The target is a YgiT-type zinc finger protein from Chloroflexota.

Target sequence: MNEHVCRTCGGPLEAQRVTRLQQYAGHWYLIENVPALVCRQCGEQYFTPDAHDLVVDLVSGGGEPVRTEMVAVYDAERSST

Starting antibody Fv, numbered sequentially along each chain: VH: DVQLQESGPSLVKPSQTLSLTCSVTGDSKKKIHWSWIRKFPGNRLEYMGYVKHSGSTDYNPSLKSRISITRDTSKNQYYLDLNSVTTEDTATYYCANLARYYWGQGTLVTVSA VL: DIVLTQSPATLSVTPGNSVSLSCRASQSVDEELHWYQQKSHESPRLLIKYASFRASGIPSRFRGRGRGTRFRLSINSVETEDFGMYFCQQQIGSPFTFGGGTKLEIK

Folding the sequences together gives this model.
């Protein structure tokens, strides 16, 4: 179904597993080893609907995190205290 | 396959607690997580809240003081409690899995004296 | 809240003609926008997931496109069975939100 070339730049696509940053229900999640097609020329990533559904299933209760990390959060509108 | 069926009273008096049950049949509850959504007269849909398989919840802030969603995994049942209802809570209530995109048939709840 | 604004509110069309429905998000939802159809007395039915992918069993006359804040659902050669309500939906923010809906009427 999908073409073998990047829709952005025309470069070749290569199957890879990538790390994806996902927002769901107002929270951020990091999902490792997500299947993707990645343009070898420009780096654009393409996900199938199955890959999208896998990511959502994991963060919505279908999986257990392998680890959690503390993440510092900054607000660019706060210049000083 | 998995089916979701809402049940509970169709008429509730103002100030009472609206309590509904979502019964899940089929053998895939490990990946099933439940949302409650309601449709008001006039076709507006409102997400009410979501419970993950782990038991953690996410509630619409507009309802947070009044809503409770709980689960009994041994019965494959999930429960909505909405406290202190008014006539503005009259709606069709659905349970759904928004990650797998399927919905129960819905149950109309009327809040009236 | 991520507000989804649908337009038009009502769309009247002669069967055989094509239509386009709009959904605008108050902030970027990337491709994470879904379209549902709801007919009278029925549960919502998924049409399009992730902006552009038709759900199983959905006719090819339905097509979705968009990214970021602007999305469209196209229906080529509208059939009488297509009338009803159409909603867009997002679940990256809290709360999850639906658009106000577009009512498709067959003239």
């Amino acid at each position: 179904m999908n073409e073998h070339v990047c829709r952005t730049c025309g470069g070749p696509l290569e199957a890879q597993r990538v790390t994806r940053l996902q927002q769901y229900a107002g929270h951020w999640y990091l999902i490792e080893n997500v299947p993707a097609l990645v343009c070898r020329q420009c780096g654009e990533q393409y996900f199938t609907p199955d890959a999208h559904d896998l990511v959502v299933d994991l963060v919505s209760g279908g999986g257990e995190p392998v680890r959690t990390e503390m993440v510092a959060v900054y607000d660019a509108e706060r210049s000083s205290t | 396959d998995v089916q979701l069926q809402e049940s509970g009273p169709s008429l509730v008096k103002p100030s009472q607690t609206l309590s509904l049950t979502c019964s899940v049949t089929g053998d895939s509850k490990k990946k099933i997580h439940w949302s409650w959504i309601r449709k008001f007269p006039g076709n507006r849909l409102e997400y009410m809240g979501y419970v993950k398989h782990s038991g953690s919840t996410d509630y619409n802030p507009s309802l947070k003081s009044r809503i409770s969603i709980t689960r009994d995994t041994s019965k494959n049942q999930y429960y909505l409690d909405l406290n202190s209802v008014t006539t503005e809570d009259t709606a069709t209530y659905y349970c759904a899995n928004l990650a797998r995109y399927y919905w129960g048939q819905g149950t109309l709840v009327t809040v009236s004296a | 809240d991520i507000v989804l604004t649908q337009s038009p509110a009502t769309l009247s069309v002669t069967p055989g003609n094509s239509v386009s429905l709009s959904c605008r998000a108050s902030q970027s939802v990337d491709e994470e926008l879904h379209w549902y159809q709801q007919k009278s007395h029925e549960s919502p039915r998924l049409l399009i997931k992730y902006a552009s992918f038709r759900a199983s069993g959905i006719p090819s006359r339905f097509r979705g496109r968009g990214r970021g804040t602007r999305f469209r659902l196209s229906i080529n050669s509208v059939e009488t069975e297509d009338f009803g309500m159409y909603f867009c939906q997002q679940q990256i923010g809290s709360p999850f939100t639906f658009g106000g809906g577009t009512k498709l009427e067959i003239k």

Every structure and binding outcome here is computed rather than measured.

## Design 1

Light E32 pairs with target R20 and hydrogen-bonds to Q22, light Y50 grips target H52, D53 and V56, and light S94 touches target A25. Do light E32K, Y50T and S94F help or hurt?

They hurt predicted binding badly. Light K32 puts a positive charge beside target R20, and light T50 reaches only target H52. Repulsion and lost packing probably both contribute.

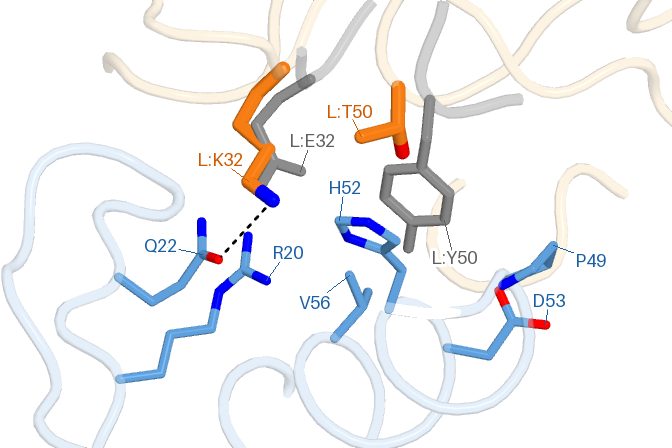
Light E32K and Y50T near target R20, H52 and D53, with old side chains gray, new ones orange and target residues blue. Dashes in these pictures mark polar contacts in a single prediction; the description keeps to bonds found in a majority of the models.

## Design 2

Heavy H33N replaces a contact with target S60, heavy H53S a residue without steady contacts, and light Y50K the ring against target H52, D53 and V56. Would you agree that this beats the incumbent?

The prediction is far worse. Heavy N33 hydrogen-bonds to target S60's backbone, but light K50 keeps only target H52. Lysine seems a poor substitute for the ring, even near an acid.

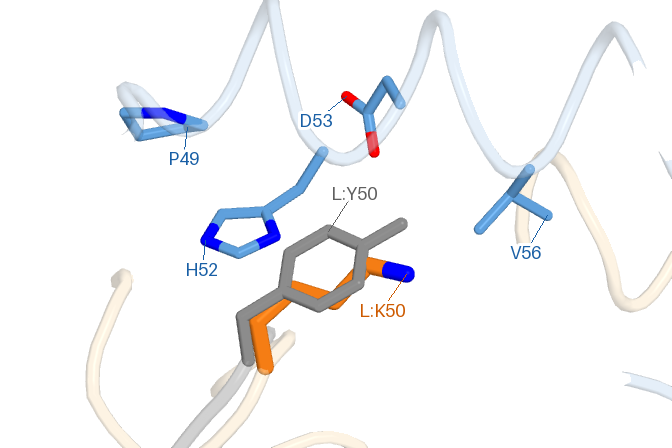
Light Y50K near target H52, D53 and V56.

## Design 3

Heavy H33 meets target S60, heavy R100 pairs with target D57, light Y50 lies on the target helix, and light G93 grazes target A25 and G26. Are heavy H33Y and R100V with light Y50S and G93Y a gain, a loss or neutral?

A large predicted loss. No reliable pose emerges, so contacts cannot explain it.

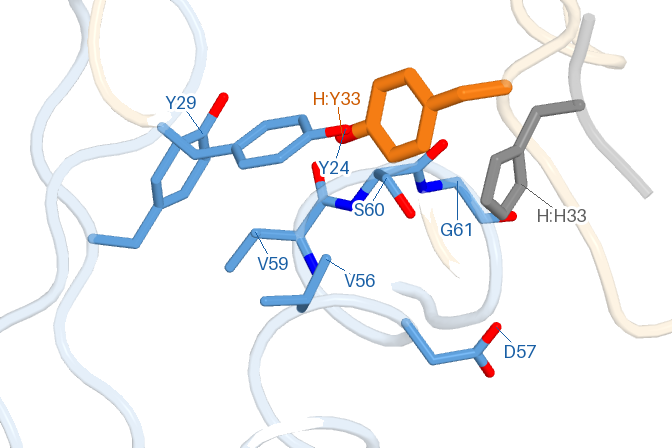
Heavy H33Y near target Y24 and S60, with the variant laid onto the earlier pose.

## Design 4

Light E31 brushes target H52, light F53 rests on target P49, and light I92 lies along target Q23, A25 and G26. Do light E31T, F53L and I92Y help?

They hurt considerably in the model. Light Y92 adds a hydrogen bond to target Q23 and reaches W28, but light Y50 and heavy Y101 loosen from target D53. Those contacts may matter more.

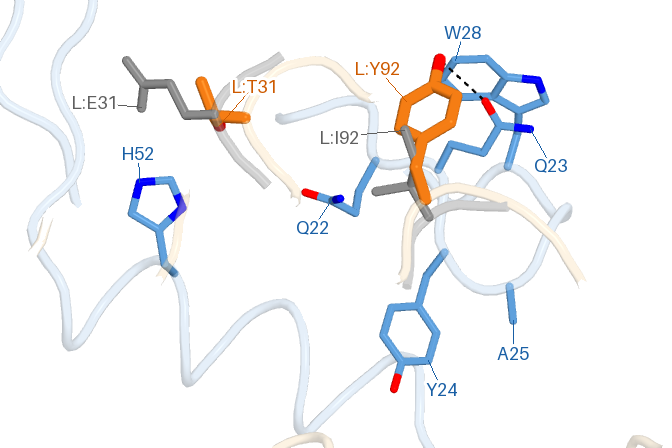
Light I92Y and E31T near target Q23, W28 and H52.

## Design 5

Light F53Y alters the ring on target P49, while light I92S and G93Y alter the stretch beside target A25 and G26. Is this a better binder?

It is predicted to be much worse. The placement is too uncertain to reveal why.

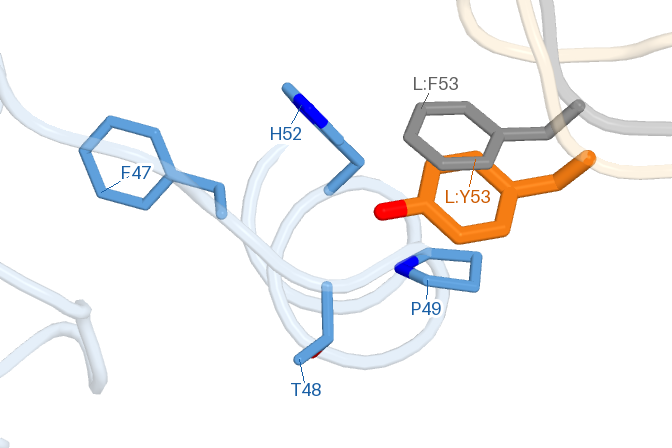
Light F53Y near target T48 and P49.

## Design 6

Heavy A99 skims target V56 and S60, heavy R100 pairs with target D57, and light Y50 covers target H52, D53 and V56. How would you rate heavy A99M and R100Y with light Y50A?

As a large computed loss. Heavy M99 packs against target Y24, V56 and S60, but heavy Y100 offers target D57 only a hydrogen bond, and light A50 retains just target H52. Extra packing apparently cannot replace the charge and ring.

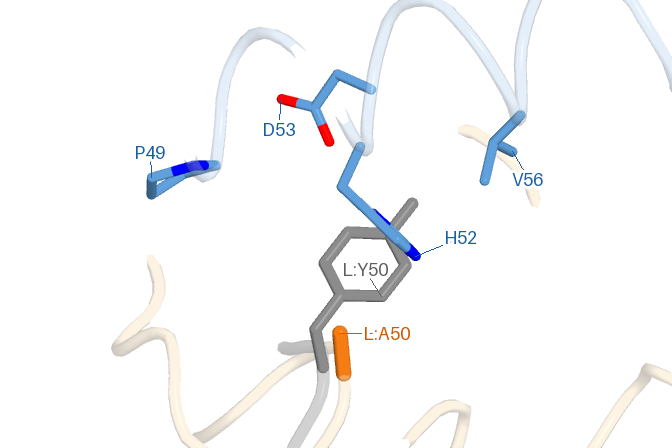
Light Y50A near target H52, D53 and V56.

## Design 7

Heavy R100Y removes the charge facing target D57, light F53I replaces the ring on target P49, and light G93M adds bulk near target A25. Help or harm?

Severe harm is predicted, with no dependable structure to identify the cause.

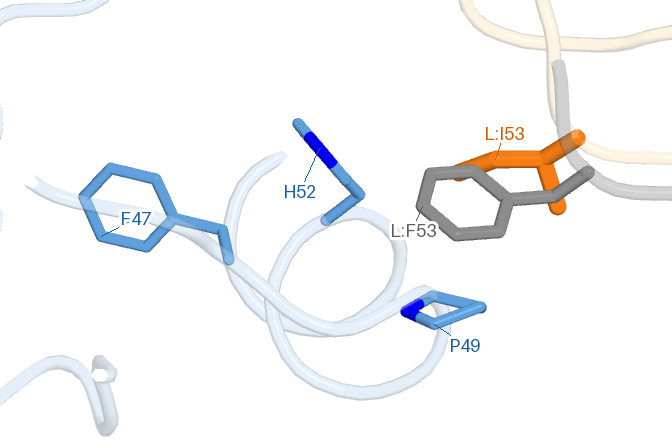
Light F53I near target F47 and P49.

## Design 8

Heavy H33 touches target S60, heavy K52 touches target S60 and G61, and light I92 sits against target Q23. Do heavy H33E and K52R with light I92V beat the incumbent?

Yes, predicted binding improves, and all three carry forward. Heavy E33 hydrogen-bonds to target Y24, heavy R52 bonds to the backbone of target V59 and S60, and light V92 preserves the old contacts. Arginine suits exposed carbonyls at a helix end, though no change is tested alone.

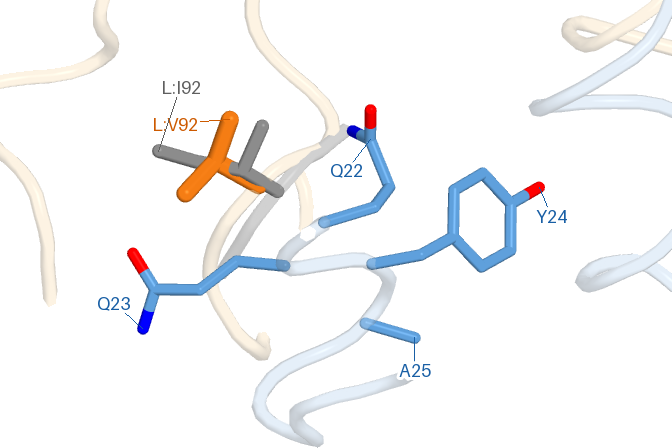
Light I92V near target Q23 and A25.

## Design 9

Heavy E33 bonds to target Y24, light K49 pairs with target D53, light F53 covers target P49, and light G93 borders target A25. Where do heavy E33N and light K49N, F53V and G93W land?

Far below the incumbent in predicted binding. Without a trustworthy pose, the reason stays open.

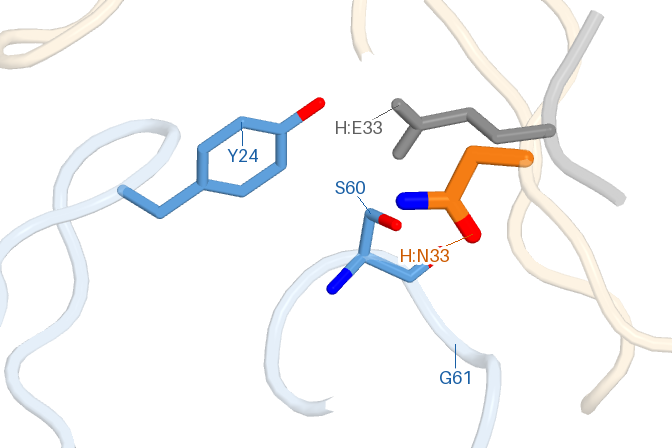
Heavy E33N near target Y24 and S60.

## Design 10

Heavy Y101 grazes target D53, while light F53, G93 and F96 meet target P49, G26 and Y24 respectively. Do heavy Y101R and light F53L, G93L and F96L help?

They sharply reduce predicted binding. Heavy R101 finds no steady partner, light L53 leaves target P49 for H52, and light L96 loses target Y24. Leucine may cover these surfaces less well than phenylalanine.

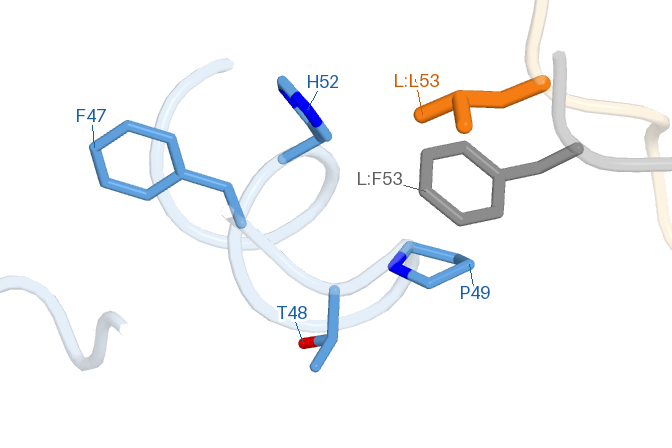
Light F53L near target P49 and H52.

## Design 11

Light E32 pairs with target R20, light S52 has no stable contact, and light Q91 holds target Y24 and A25. Would light E32D, S52E and Q91N bind better?

They are predicted to bind about equally, so the incumbent stays. Light D32 and N91 keep the old contacts, and light E52 pairs with target R7. Light Y50 packs less on target D53, perhaps offsetting that addition.

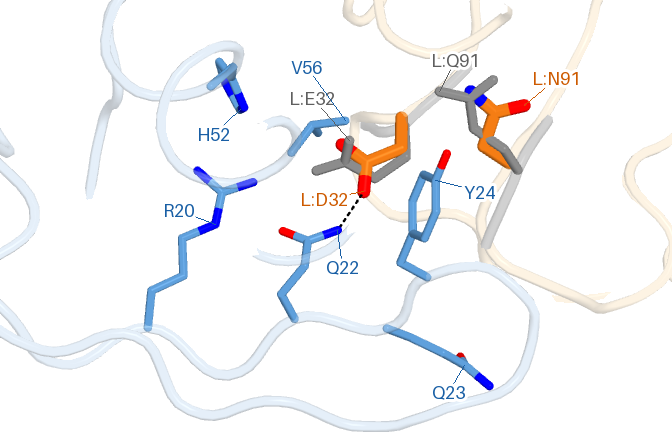
Light E32D and Q91N near target R20, Q22 and Y24.

## Design 12

Heavy K31 skirts target G61 and G62, heavy E33 bonds to target Y24, and light G93 and S94 adjoin target A25. Are heavy K31R and E33M with light G93A and S94V a gain, a loss or neutral?

A steep predicted loss. Heavy R31 gains a salt bridge to target E64, but heavy M33 cannot keep the bond to target Y24, and light F96 slips off that ring. Disturbing this tyrosine's partners may be costly.

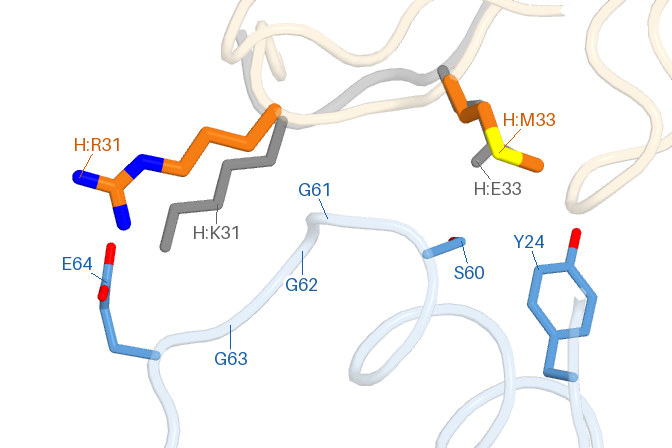
Heavy K31R and E33M near target Y24, G62 and E64.

## Design 13

Heavy R52 and R100 bind target S60 and D57 respectively, while light F53 and V92 touch target P49 and Q23. What do heavy R52W and R100A with light F53W and V92N do?

They hurt greatly in the prediction, and no convincing pose remains to interpret.

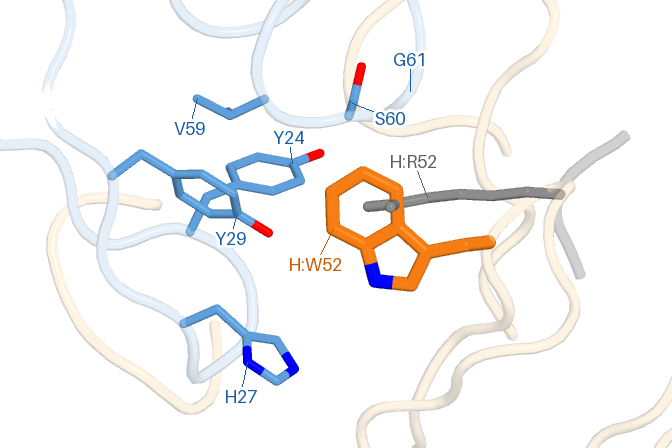
Heavy R52W near target V59, S60 and G61.

## Design 14

Heavy A99 lightly touches target Y24, V56 and S60, and light G93 and S94 flank target A25. Does heavy A99Q with light G93A and S94V outdo the incumbent?

No, predicted binding is worse. Heavy Q99 hydrogen-bonds to target Y24, but heavy R52 loses target V59. The light changes also appear in design 12 and may share the blame.

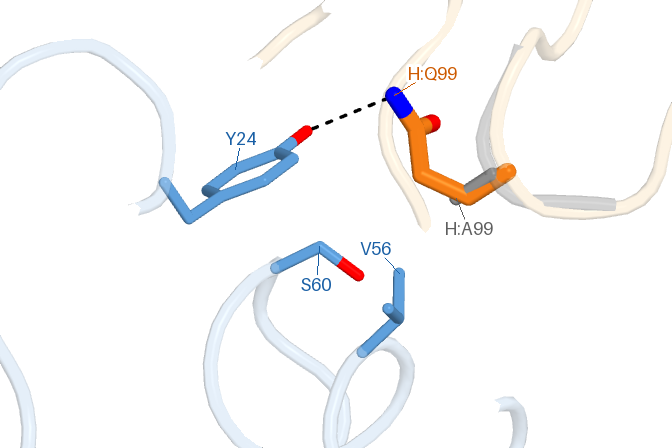
Heavy A99Q near target Y24, V56 and S60.

## Design 15

Heavy R52 holds target V59 and S60, and light Q91, V92 and S94 line target Q23 to G26. How would you class heavy R52S with light Q91I, V92S and S94D?

As a major modelled loss. Heavy S52 falls out of contact, light D94 meets target G26, and light I91 and S92 lose the backbone hydrogen bonds. Side chains probably help position this loop for backbone pairing.

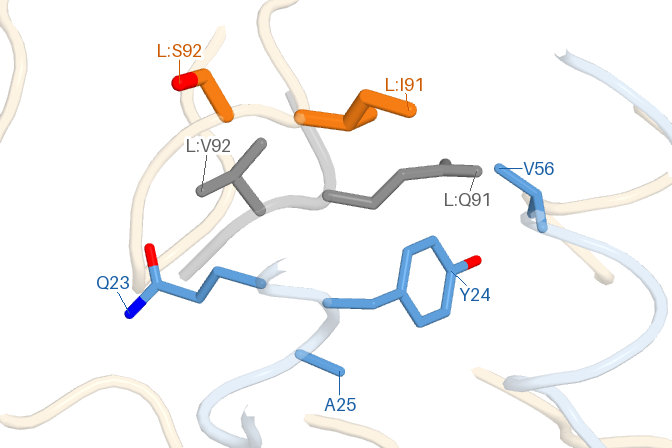
Light Q91I and V92S near target Q23, Y24 and A25.

## Design 16

Heavy K29 and light S52 lack steady contacts, heavy R100 pairs with target D57, and heavy Y101 brushes target D53. Do heavy K29N, R100K and Y101F with light S52E help or hurt?

They help predicted binding and join the incumbent. Heavy K100 keeps the salt bridge, light E52 pairs with target R7, and light E31 now pairs with target R20. Better charge matching is plausible, although light S52E also appears in the neutral design 11.

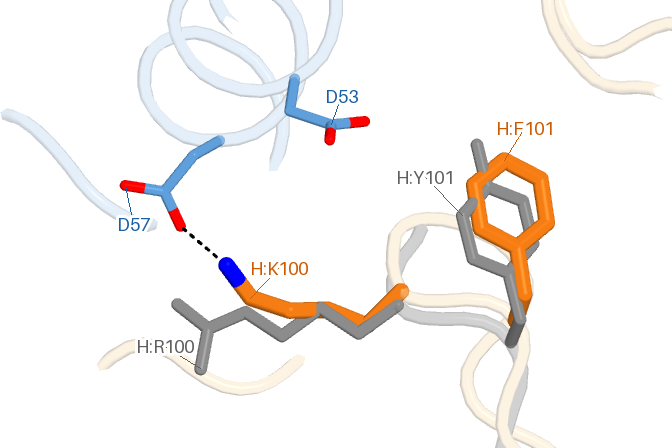
Heavy R100K and Y101F near target D53 and D57.

## Design 17

Heavy E33 bonds to target Y24, heavy A99 grazes target V56 and S60, and light G93 and S94 sit by target A25. Is heavy E33I and A99P with light G93Y and S94F an improvement?

No, the model rates it worse. Heavy P99 and light Y93 add packing, but heavy I33 gives up the hydrogen bond to target Y24, and heavy R52 loosens from target V59 and S60. Those polar contacts may be worth more.

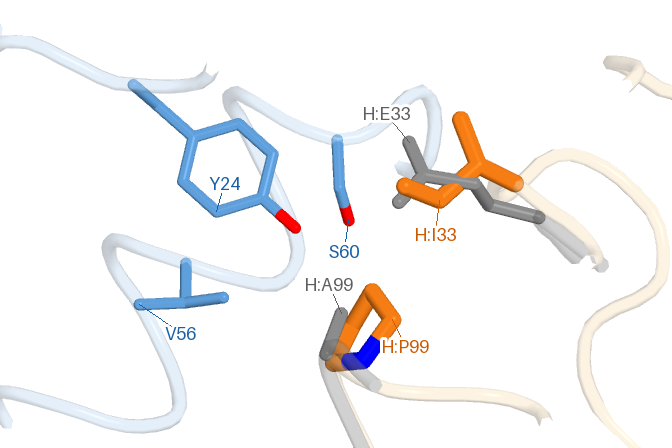
Heavy E33I and A99P near target Y24, V56 and S60.

## Design 18

Heavy R52 binds target V59 and S60, light E32 pairs with target R20, and light Y50 and F53 cover target D53 and P49 respectively. Gain, loss or neutral for heavy R52P with light E32I, Y50E and F53L?

A large predicted loss. Heavy P52 disengages, light I32 trades the salt bridge for packing, and light E50 brings negative charge beside target D53, where repulsion is likely.

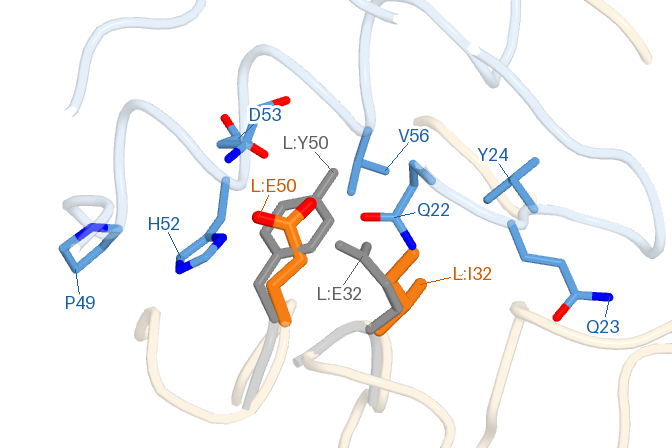
Light Y50E and E32I near target Q22, D53 and V56, with the old binder laid onto the new pose.

## What the predictions favor

Design 16 is the best overall, combining heavy K29N, H33E, K52R, R100K and Y101F with light S52E and I92V.

Its sequence: VH: DVQLQESGPSLVKPSQTLSLTCSVTGDSNKKIEWSWIRKFPGNRLEYMGYVRHSGSTDYNPSLKSRISITRDTSKNQYYLDLNSVTTEDTATYYCANLAKFYWGQGTLVTVSA VL: DIVLTQSPATLSVTPGNSVSLSCRASQSVDEELHWYQQKSHESPRLLIKYAEFRASGIPSRFRGRGRGTRFRLSINSVETEDFGMYFCQQQVGSPFTFGGGTKLEIK

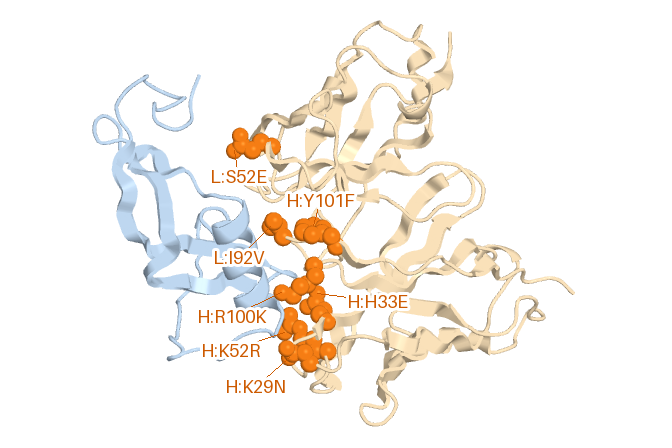
The final complex, with the target pale blue, the binder pale orange and side chains that differ from the start as orange spheres.

Because changes always come in groups, each preference is an inference. The predictions favor matched charges: acids at light 31 and 32 for target R20, an acid at light 52 for target R7, and bases at light 49 and heavy 100 for target D53 and D57.

They also favor rings: light Y50 on target H52, D53 and V56, light F53 on target P49, and light F96 on target Y24. Heavy E33 supplies a hydrogen bond to target Y24, heavy R52 binds the helix end at target V59 and S60, and light Q91 and V92 pair with the backbone at target A25 and G26.

Avoid placing like charges together or trading these polar contacts for bulk. Keep light Y50, F53 and G93, since every design replacing any of them is predicted to bind worse.